The target is a DNA-directed RNA polymerase sigma-70 factor from Portibacter.

Target sequence: MNYTDEELMQKAKAGELKCISILFDRYNVRLYNFFFQQTRDKGQSEDLTQNVFERIIKYRENYTEKKNFAAWIYAIARNVHMDIYRKKRFDLPGNDKVLSIADIPDETLTTEEIHSERLKIAMAQLNQDEQQLIWMTRFEKMKYAEVATVFNCSEGAIKAKIHRTMKNLKEVFFKINIDE

Starting minibinder sequence: PDPRVVGGLQLDDGRFVYVDADGDVHLADPDELSERVKLAINWAAPLLELGAIEPRVPDAGLALLERYAAEGDPDDRRRLERLIAAAREARRQ

This is the structural model for those sequences.
């Protein structure tokens, strides 16, 4: 019998904590990639993914059936990332993480790899909300209503934010010179 | 061995439509693809949206893409039409 994420979370609230390990198997890689595209650090991304599941266990009584589970888990992931990212920014003046062409291996790249690396660099130049919005809508394929729940705003506001975000991404993408 | 992905996207039902470096069009279930290939397809979709890639697709592949677009829901159709337009632009050059 294949349970939905929401059903598994209800079972976890009722004490069947093995259901959380099933949710971990479903979301582990997805959360890792969400964090890795922002941190570019394997160890940190693993730690952040683990932190999300620690919070799910700790705060499981706060989950309600009114919220889609994906929206709930990504709201937690966003908070976990903001906590760590704020700490880093406080420690050093101008310590925003900037991904540049110099950070990409100087190996021979295929045309496809060059385009993907340029997109990663362009995304890294956007603010954290913009990066997360792109990831949730374009990589995780979340519905705008679900993303609106994560950002605690209206679906119309999300549509407007993604429109502006994609315009900003396009501008940055075409300004990057991957050769110099 | 993983195929080189030069264009593609994930449909709302979870399946992947992608173009390989030879121009062949594929429809695949998620469990048929490695995580690396799935991620490459998902990176290709925003690149298509930006107008950054124009994969070369022969007539037979364009016909398949057009069929998938016609059969898809409105969101899948819109995204597949971007891929089709990019492929048509590549042929004009």
């Amino acid at each position: 019998m294949n349970y939905t994420d929401e059903e598994l979370m209800q079972k976890a609230k009722a004490g069947e904590l093995k259901c959380i390990s099933i949710l971990f198997d479903r979301y582990n890689v997805r959360l890792y990639n969400f964090f890795f595209q922002q941190t570019r650090d394997k160890g940190q991304s693993e730690d952040l993914t683990q932190n999300v599941f620690e919070r799910i266990i700790k705060y499981r009584e706060n989950y309600t059936e009114k919220k889609n589970f994906a929206a709930w888990i990504y709201a937690i992931a966003r908070n976990v990332h903001m906590d760590i990212y704020r700490k880093k920014r406080f420690d050093l003046p101008g310590n925003d993480k900037v991904l540049s062409i110099a950070d990409i291996p100087d190996e021979t790249l295929t045309t496809e790899e060059i385009h993907s690396e340029r997109l990663k660099i362009a995304m890294a130049q956007l603010n954290q909300d913009e990066q997360q919005l792109i990831w949730m809508t374009r990589f995780e394929k979340m519905k705008y209503a679900e993303v609106a729940t994560v950002f605690n705003c209206s679906e119309g506001a999300i549509k407007a934010k993604i429109h502006r975000t994609m315009k900003n991404l396009k501008e940055v993408f075409f300004k990057i010179n991957i050769d110099e | 061995p993983d195929p080189r992905v030069v264009g593609g996207l994930q449909l709302d039902d979870g399946r992947f439509v992608y173009v390989d470096a030879d121009g062949d069009v594929h429809l695949a279930d998620p469990d048929e693809l490695s995580e690396r290939v799935k991620l490459a397809i998902n990176w290709a979709a925003p690149l298509l949206e930006l107008g950054a890639i124009e994969p070369r697709v022969p007539d037979a592949g364009l016909a398949l893409l057009e069929r998938y677009a016609a059969e898809g829901d409105p969101d899948d159709r819109r995204r597949l039409e971007r891929l089709i337009a990019a492929a048509r632009e590549a042929r004009r050059q």

Every structure here is predicted, and every verdict on binding is computed from those structures rather than measured.

We begin with L47->N, in the binder's first helix, and predicted binding is sharply reduced. In the starting design, our reference, this leucine rests against the target's H115, L119 and F173. With asparagine, the binder has no reliable placement. A short, polar amide is probably a poor substitute for leucine on such a greasy surface.

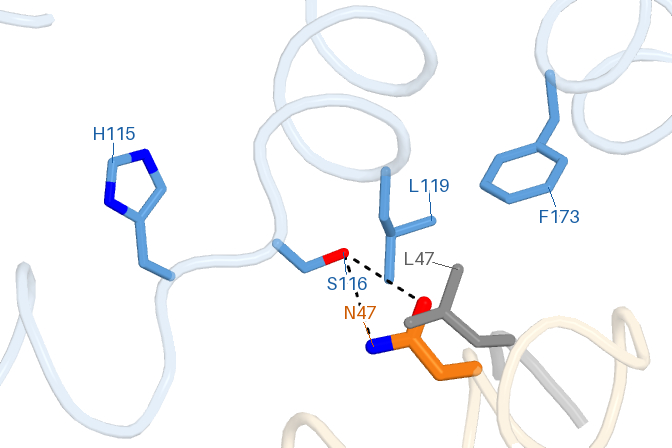
L47->N beside target H115, S116, L119 and F173, with the old side chain in gray, the new one in orange and the target's residues in blue. In every panel, a dashed line is a polar contact in that particular model; the text counts only contacts that most of the models share.

Next comes I53->N, in a loop following that helix, and it is a much poorer predicted binder. The isoleucine lies against the target's H115, whereas the variant's position on the target is uncertain. Covering the histidine ring with a nonpolar side chain seems to matter, even from a loop.

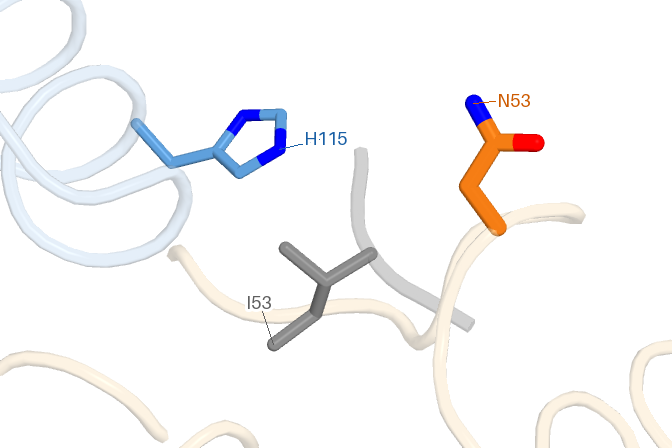
I53->N near target H115, with the variant laid onto the reference pose.

Back in the first helix, E49->N is strongly disfavored by the calculation. The binder's glutamate does double duty: it forms a salt bridge with the target's R138 and leans on the target's M166. Asparagine is neutral and shorter, so it may lack both the charge and the reach, though there is no dependable model of the complex to check.

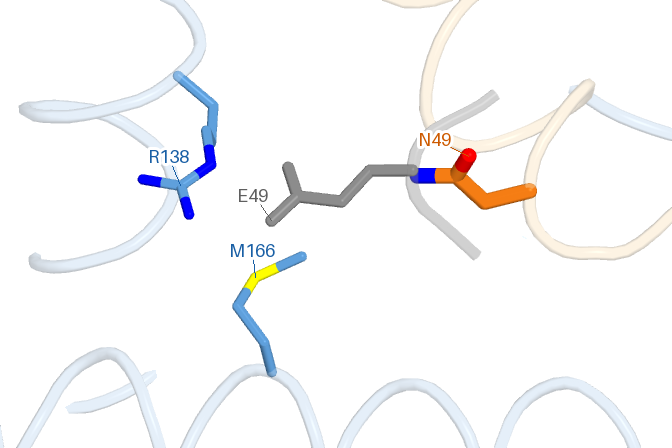
E49->N superimposed on the reference pose, with target R138 and M166.

With E49->S at the same position, the modelled interaction gets much weaker, and no clear binding arrangement emerges. Serine can form hydrogen bonds, but its small, uncharged side chain is unlikely to replace glutamate against the target's R138 and M166.

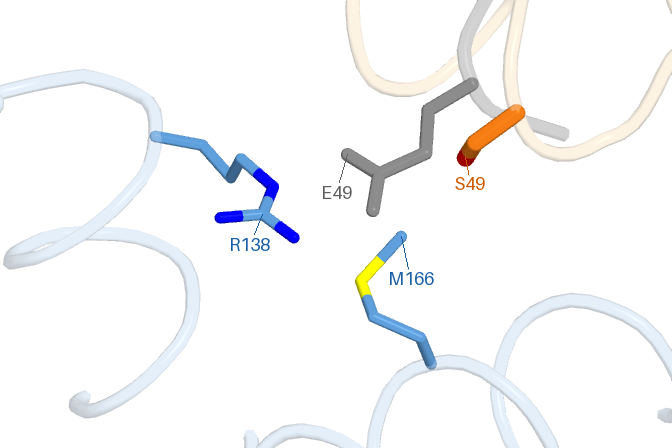
E49->S alongside target R138 and M166.

Now take W43->F, also in the first helix, which underperforms badly in silico. The tryptophan spreads across the target's Q37, L119, K120, M123, W135 and F139, a hydrophobic patch with some polar members. The phenylalanine variant cannot be placed with confidence. Apparently an aromatic ring alone is not enough; the change of shape, or the loss of tryptophan's polar NH, could be responsible.

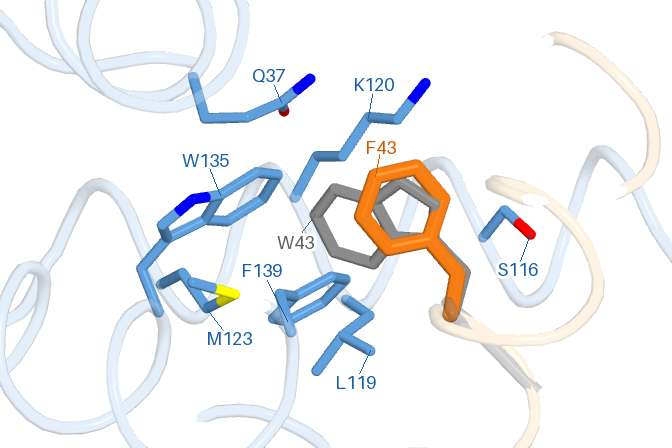
W43->F overlaid on the reference pose, among target residues including Q37, L119, W135 and F139.

The mutation E49->R greatly reduces predicted binding. It reverses the charge of the binder's helical glutamate, so the target's R138 would face another arginine where it had a salt-bridge partner. Repulsion is a reasonable inference, although the prediction settles on no trustworthy complex.

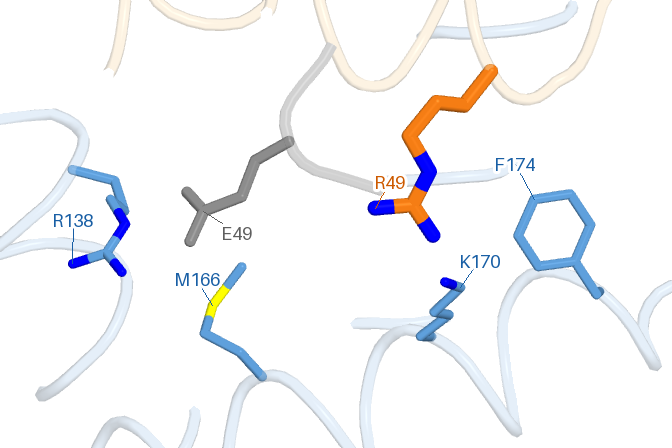
E49->R laid onto the reference pose, with target R138, M166, K170 and F174.

In the loop just past the first helix, G51->V gives a far poorer predicted binder. The glycine only grazes the target's F174, and the variant has no well-defined placement, so contacts explain little. Glycine can adopt backbone angles that a branched residue like valine resists, and this loop may depend on them.

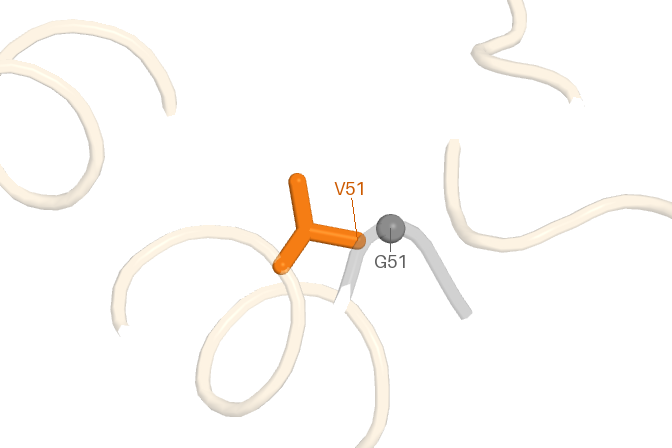
G51->V, with no target residue near enough to be drawn.

We move to a loop near the binder's N-terminus for R4->N, and the modelled interaction gets far weaker. The arginine lies along the target's T110 and makes a salt bridge with the target's E112. Asparagine offers neither that length nor that positive charge, which may be why the variant finds no convincing fit.

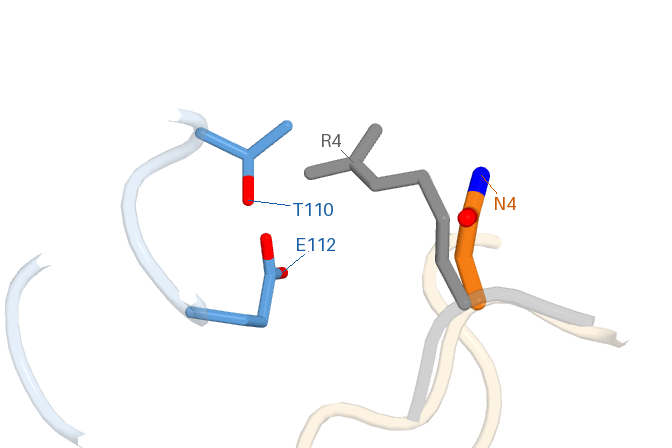
R4->N superimposed on the reference pose, beside target T110 and E112.

G51->L is heavily disfavored by the calculation. Where the binder's glycine just brushes the target's F174, a leucine could in principle add hydrophobic contact, but no reliable complex results. Since valine and leucine fare alike despite their different branching, the loop plausibly needs glycine's small size or backbone freedom.

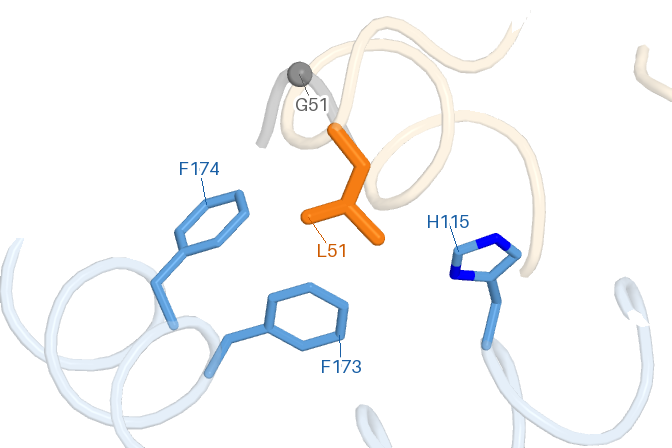
G51->L overlaid on the reference pose, with target H115, F173 and F174.

Returning to the first helix, E49->W underperforms by a wide margin in silico. Tryptophan has plenty of surface to offer the target's M166, but no negative charge for the target's R138, and the binder's placement becomes doubtful. Bulk does not appear to compensate for what glutamate provides.

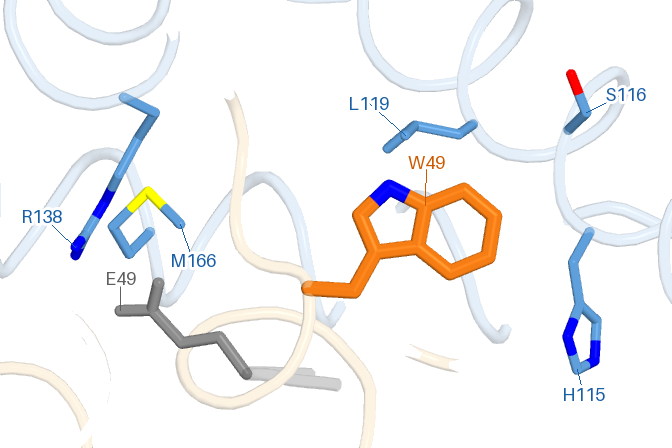
E49->W with target H115, S116, L119, R138 and M166.

With L47->K, predicted binding is reduced. The loss is milder than with asparagine, though again the bound arrangement is uncertain. Lysine's hydrocarbon stem might partly imitate leucine against the target's H115, L119 and F173, while its charged tip would be costly to bury there.

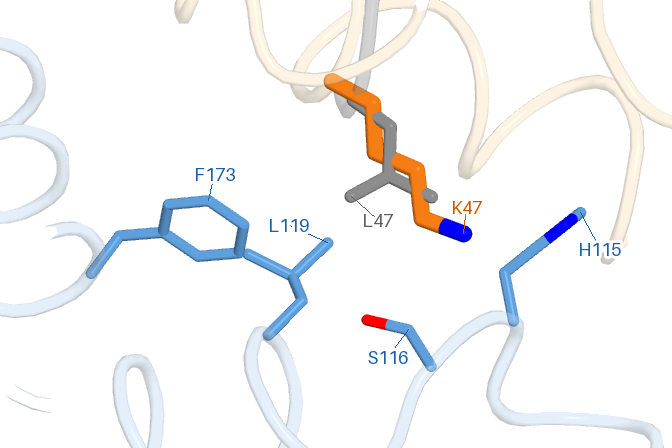
L47->K next to target H115, S116, L119 and F173.

The variant W43->V is a much poorer predicted binder, with no credible position on the target. Valine keeps this helix position hydrophobic, but it is probably too short to span the surface that tryptophan covers, including the target's L119, K120 and F139. Like phenylalanine, it also lacks a polar group.

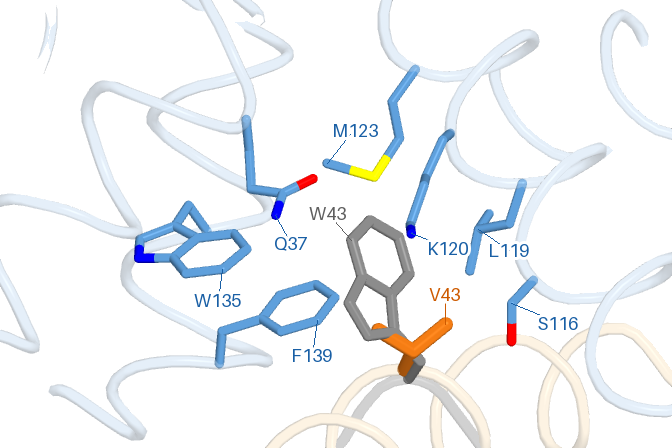
W43->V laid onto the reference pose, among target residues including L119, K120, M123 and F139.

One helical turn along, P46->K makes the modelled interaction far weaker. The proline nestles against the target's L119 and F139, both nonpolar. We cannot say where the lysine ends up, but a long, charged side chain seems ill suited to that spot. The starting design is still our reference.

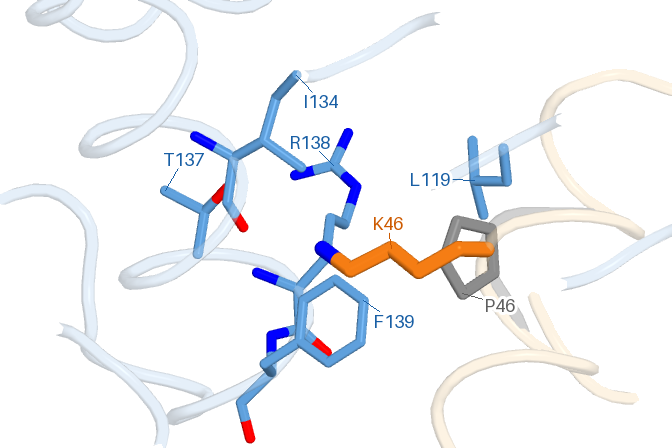
P46->K superimposed on the reference pose, with target L119, I134, T137, R138 and F139.

Now consider E54->Q, in a binder loop: predicted binding is greatly improved. Neither the glutamate nor the glutamine keeps up any contact with the target, so direct contacts do not explain the gain. The mutation removes a negative charge while nearly preserving shape, which might alter longer-range electrostatics or the loop's preferred conformation. This variant becomes the reference, and Q54 is carried forward.

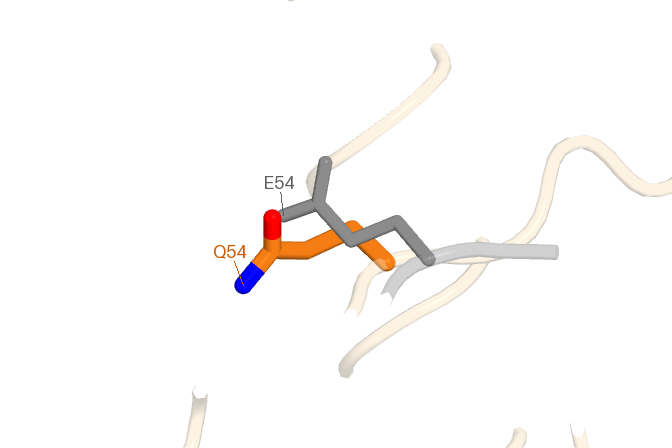
E54->Q, with no target residue within drawing distance.

On that background, E49->D is strongly disfavored by the calculation. The aspartate keeps the salt bridge to the target's R138 but loses glutamate's contact with the target's M166. Elsewhere, the binder's R79 comes up against the target's K141, another positive residue. So the charge at position 49 appears insufficient by itself: glutamate's extra methylene may let it pair with the arginine and touch the methionine at once. We keep E49.

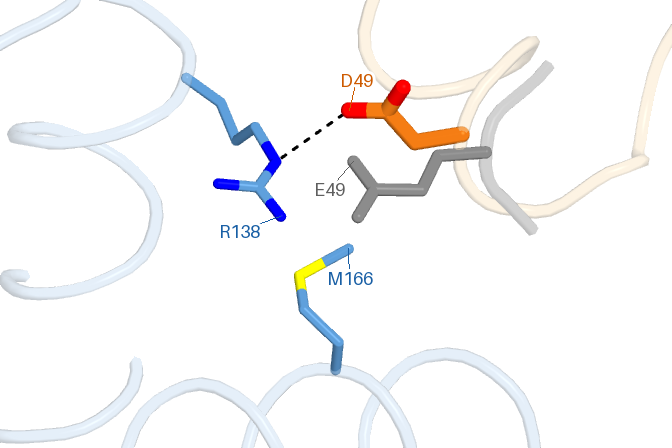
E49->D beside target R138 and M166.

In the same helix, W43->Y outperforms the reference in silico. Tyrosine retains tryptophan's contacts with the target's S116, L119, K120 and F139, while giving up those with Q37, M123 and W135. A smaller footprint does not by itself account for a gain. The comparison with phenylalanine suggests that the hydroxyl matters, and that this site suits an aromatic ring bearing a polar group. However, no hydrogen bond from the tyrosine to the target appears here, and phenylalanine was tried without Q54. Y43 joins Q54 in the reference.

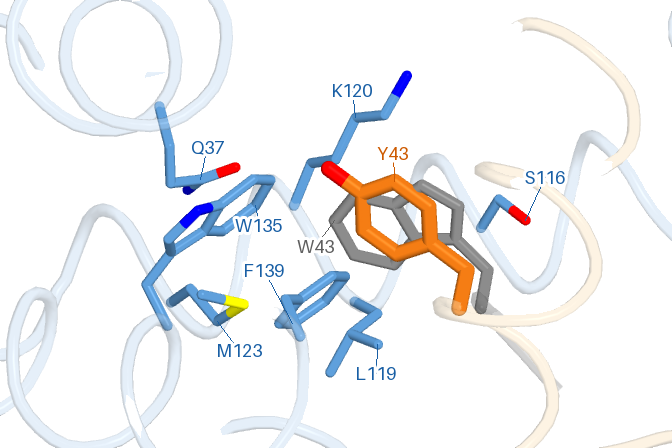
W43->Y among target Q37, S116, L119, K120, M123, W135 and F139.

With P46->V, the modelled interaction gets stronger. Valine preserves proline's contacts with the target's L119 and F139 and also reaches the target's R138. Other parts of the interface adjust: binder Q10 meets target K141, binder L39 meets target W135, and binder Y43 now hydrogen-bonds to target Q37. In exchange, the salt bridge from binder D12 to target K143 disappears, as does the hydrogen bond from binder N42 to target K141.

Unlike lysine, valine is compact and nonpolar, and unlike proline, it has a backbone NH to offer the helix. Together these features may let the helix seat better. V46 is carried forward with Y43 and Q54.

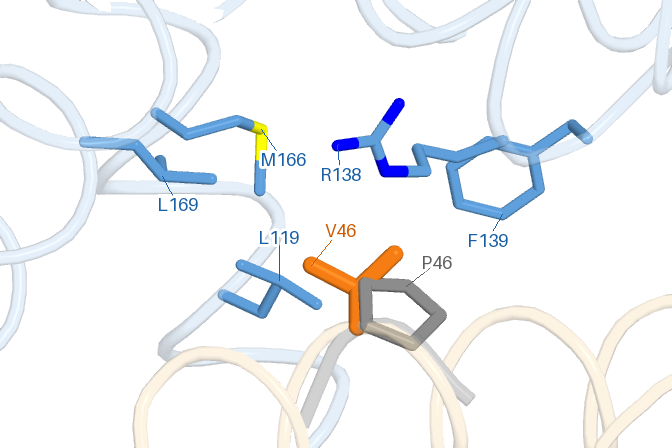
P46->V with target L119, R138, F139, M166 and L169.

Applied to this reference, E49->R gives a far poorer predicted binder, as it did in the starting design. Glutamate still engages the target's R138 and M166, while the arginine variant has no secure placement. The mutations gathered along the way do not seem to relax the preference for glutamate, so the reference stands.

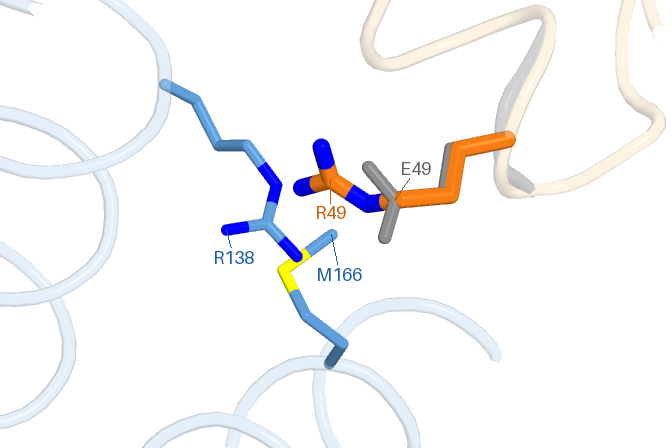
E49->R overlaid on the updated reference pose, near target R138 and M166.

The best design overall therefore combines W43->Y, P46->V and E54->Q. It is a far better predicted binder than the starting design, and its interface is modelled with confidence.

Final sequence: PDPRVVGGLQLDDGRFVYVDADGDVHLADPDELSERVKLAINYAAVLLELGAIQPRVPDAGLALLERYAAEGDPDDRRRLERLIAAAREARRQ

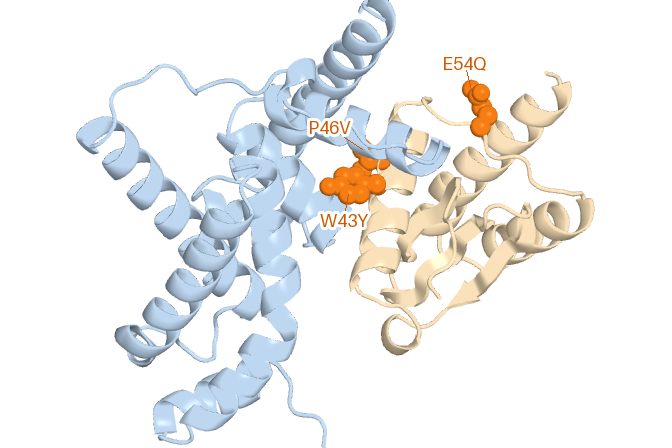
The whole final complex, with the target in pale blue, the binder in pale orange and the side chains from W43->Y, P46->V and E54->Q as orange spheres.

So what does this target want from a binder? The predictions favor a helix that lays a mostly nonpolar face over the target's L119, F139 and F173. At binder position 43 they favor an aromatic ring with a polar group, tyrosine ahead of tryptophan, and disfavor phenylalanine and valine. Position 46 does best with compact, nonpolar valine and position 47 with leucine; lysine is disfavored at both, as is asparagine at 47. Position 49 calls for glutamate, which reaches both R138 and M166 on the target, and even aspartate is a poor replacement. The binder's L39, N42, L50 and A52 also contribute to the modelled interface, though no variant tests them.

In the binder's loops, the predictions favor arginine at 4, opposite the target's E112, and isoleucine at 53, against the target's H115, over the small, polar asparagine. They favor keeping glycine at 51 and avoiding larger hydrophobic residues there. And at 54 they favor neutral glutamine over glutamate, even though that side chain makes no lasting contact with the target.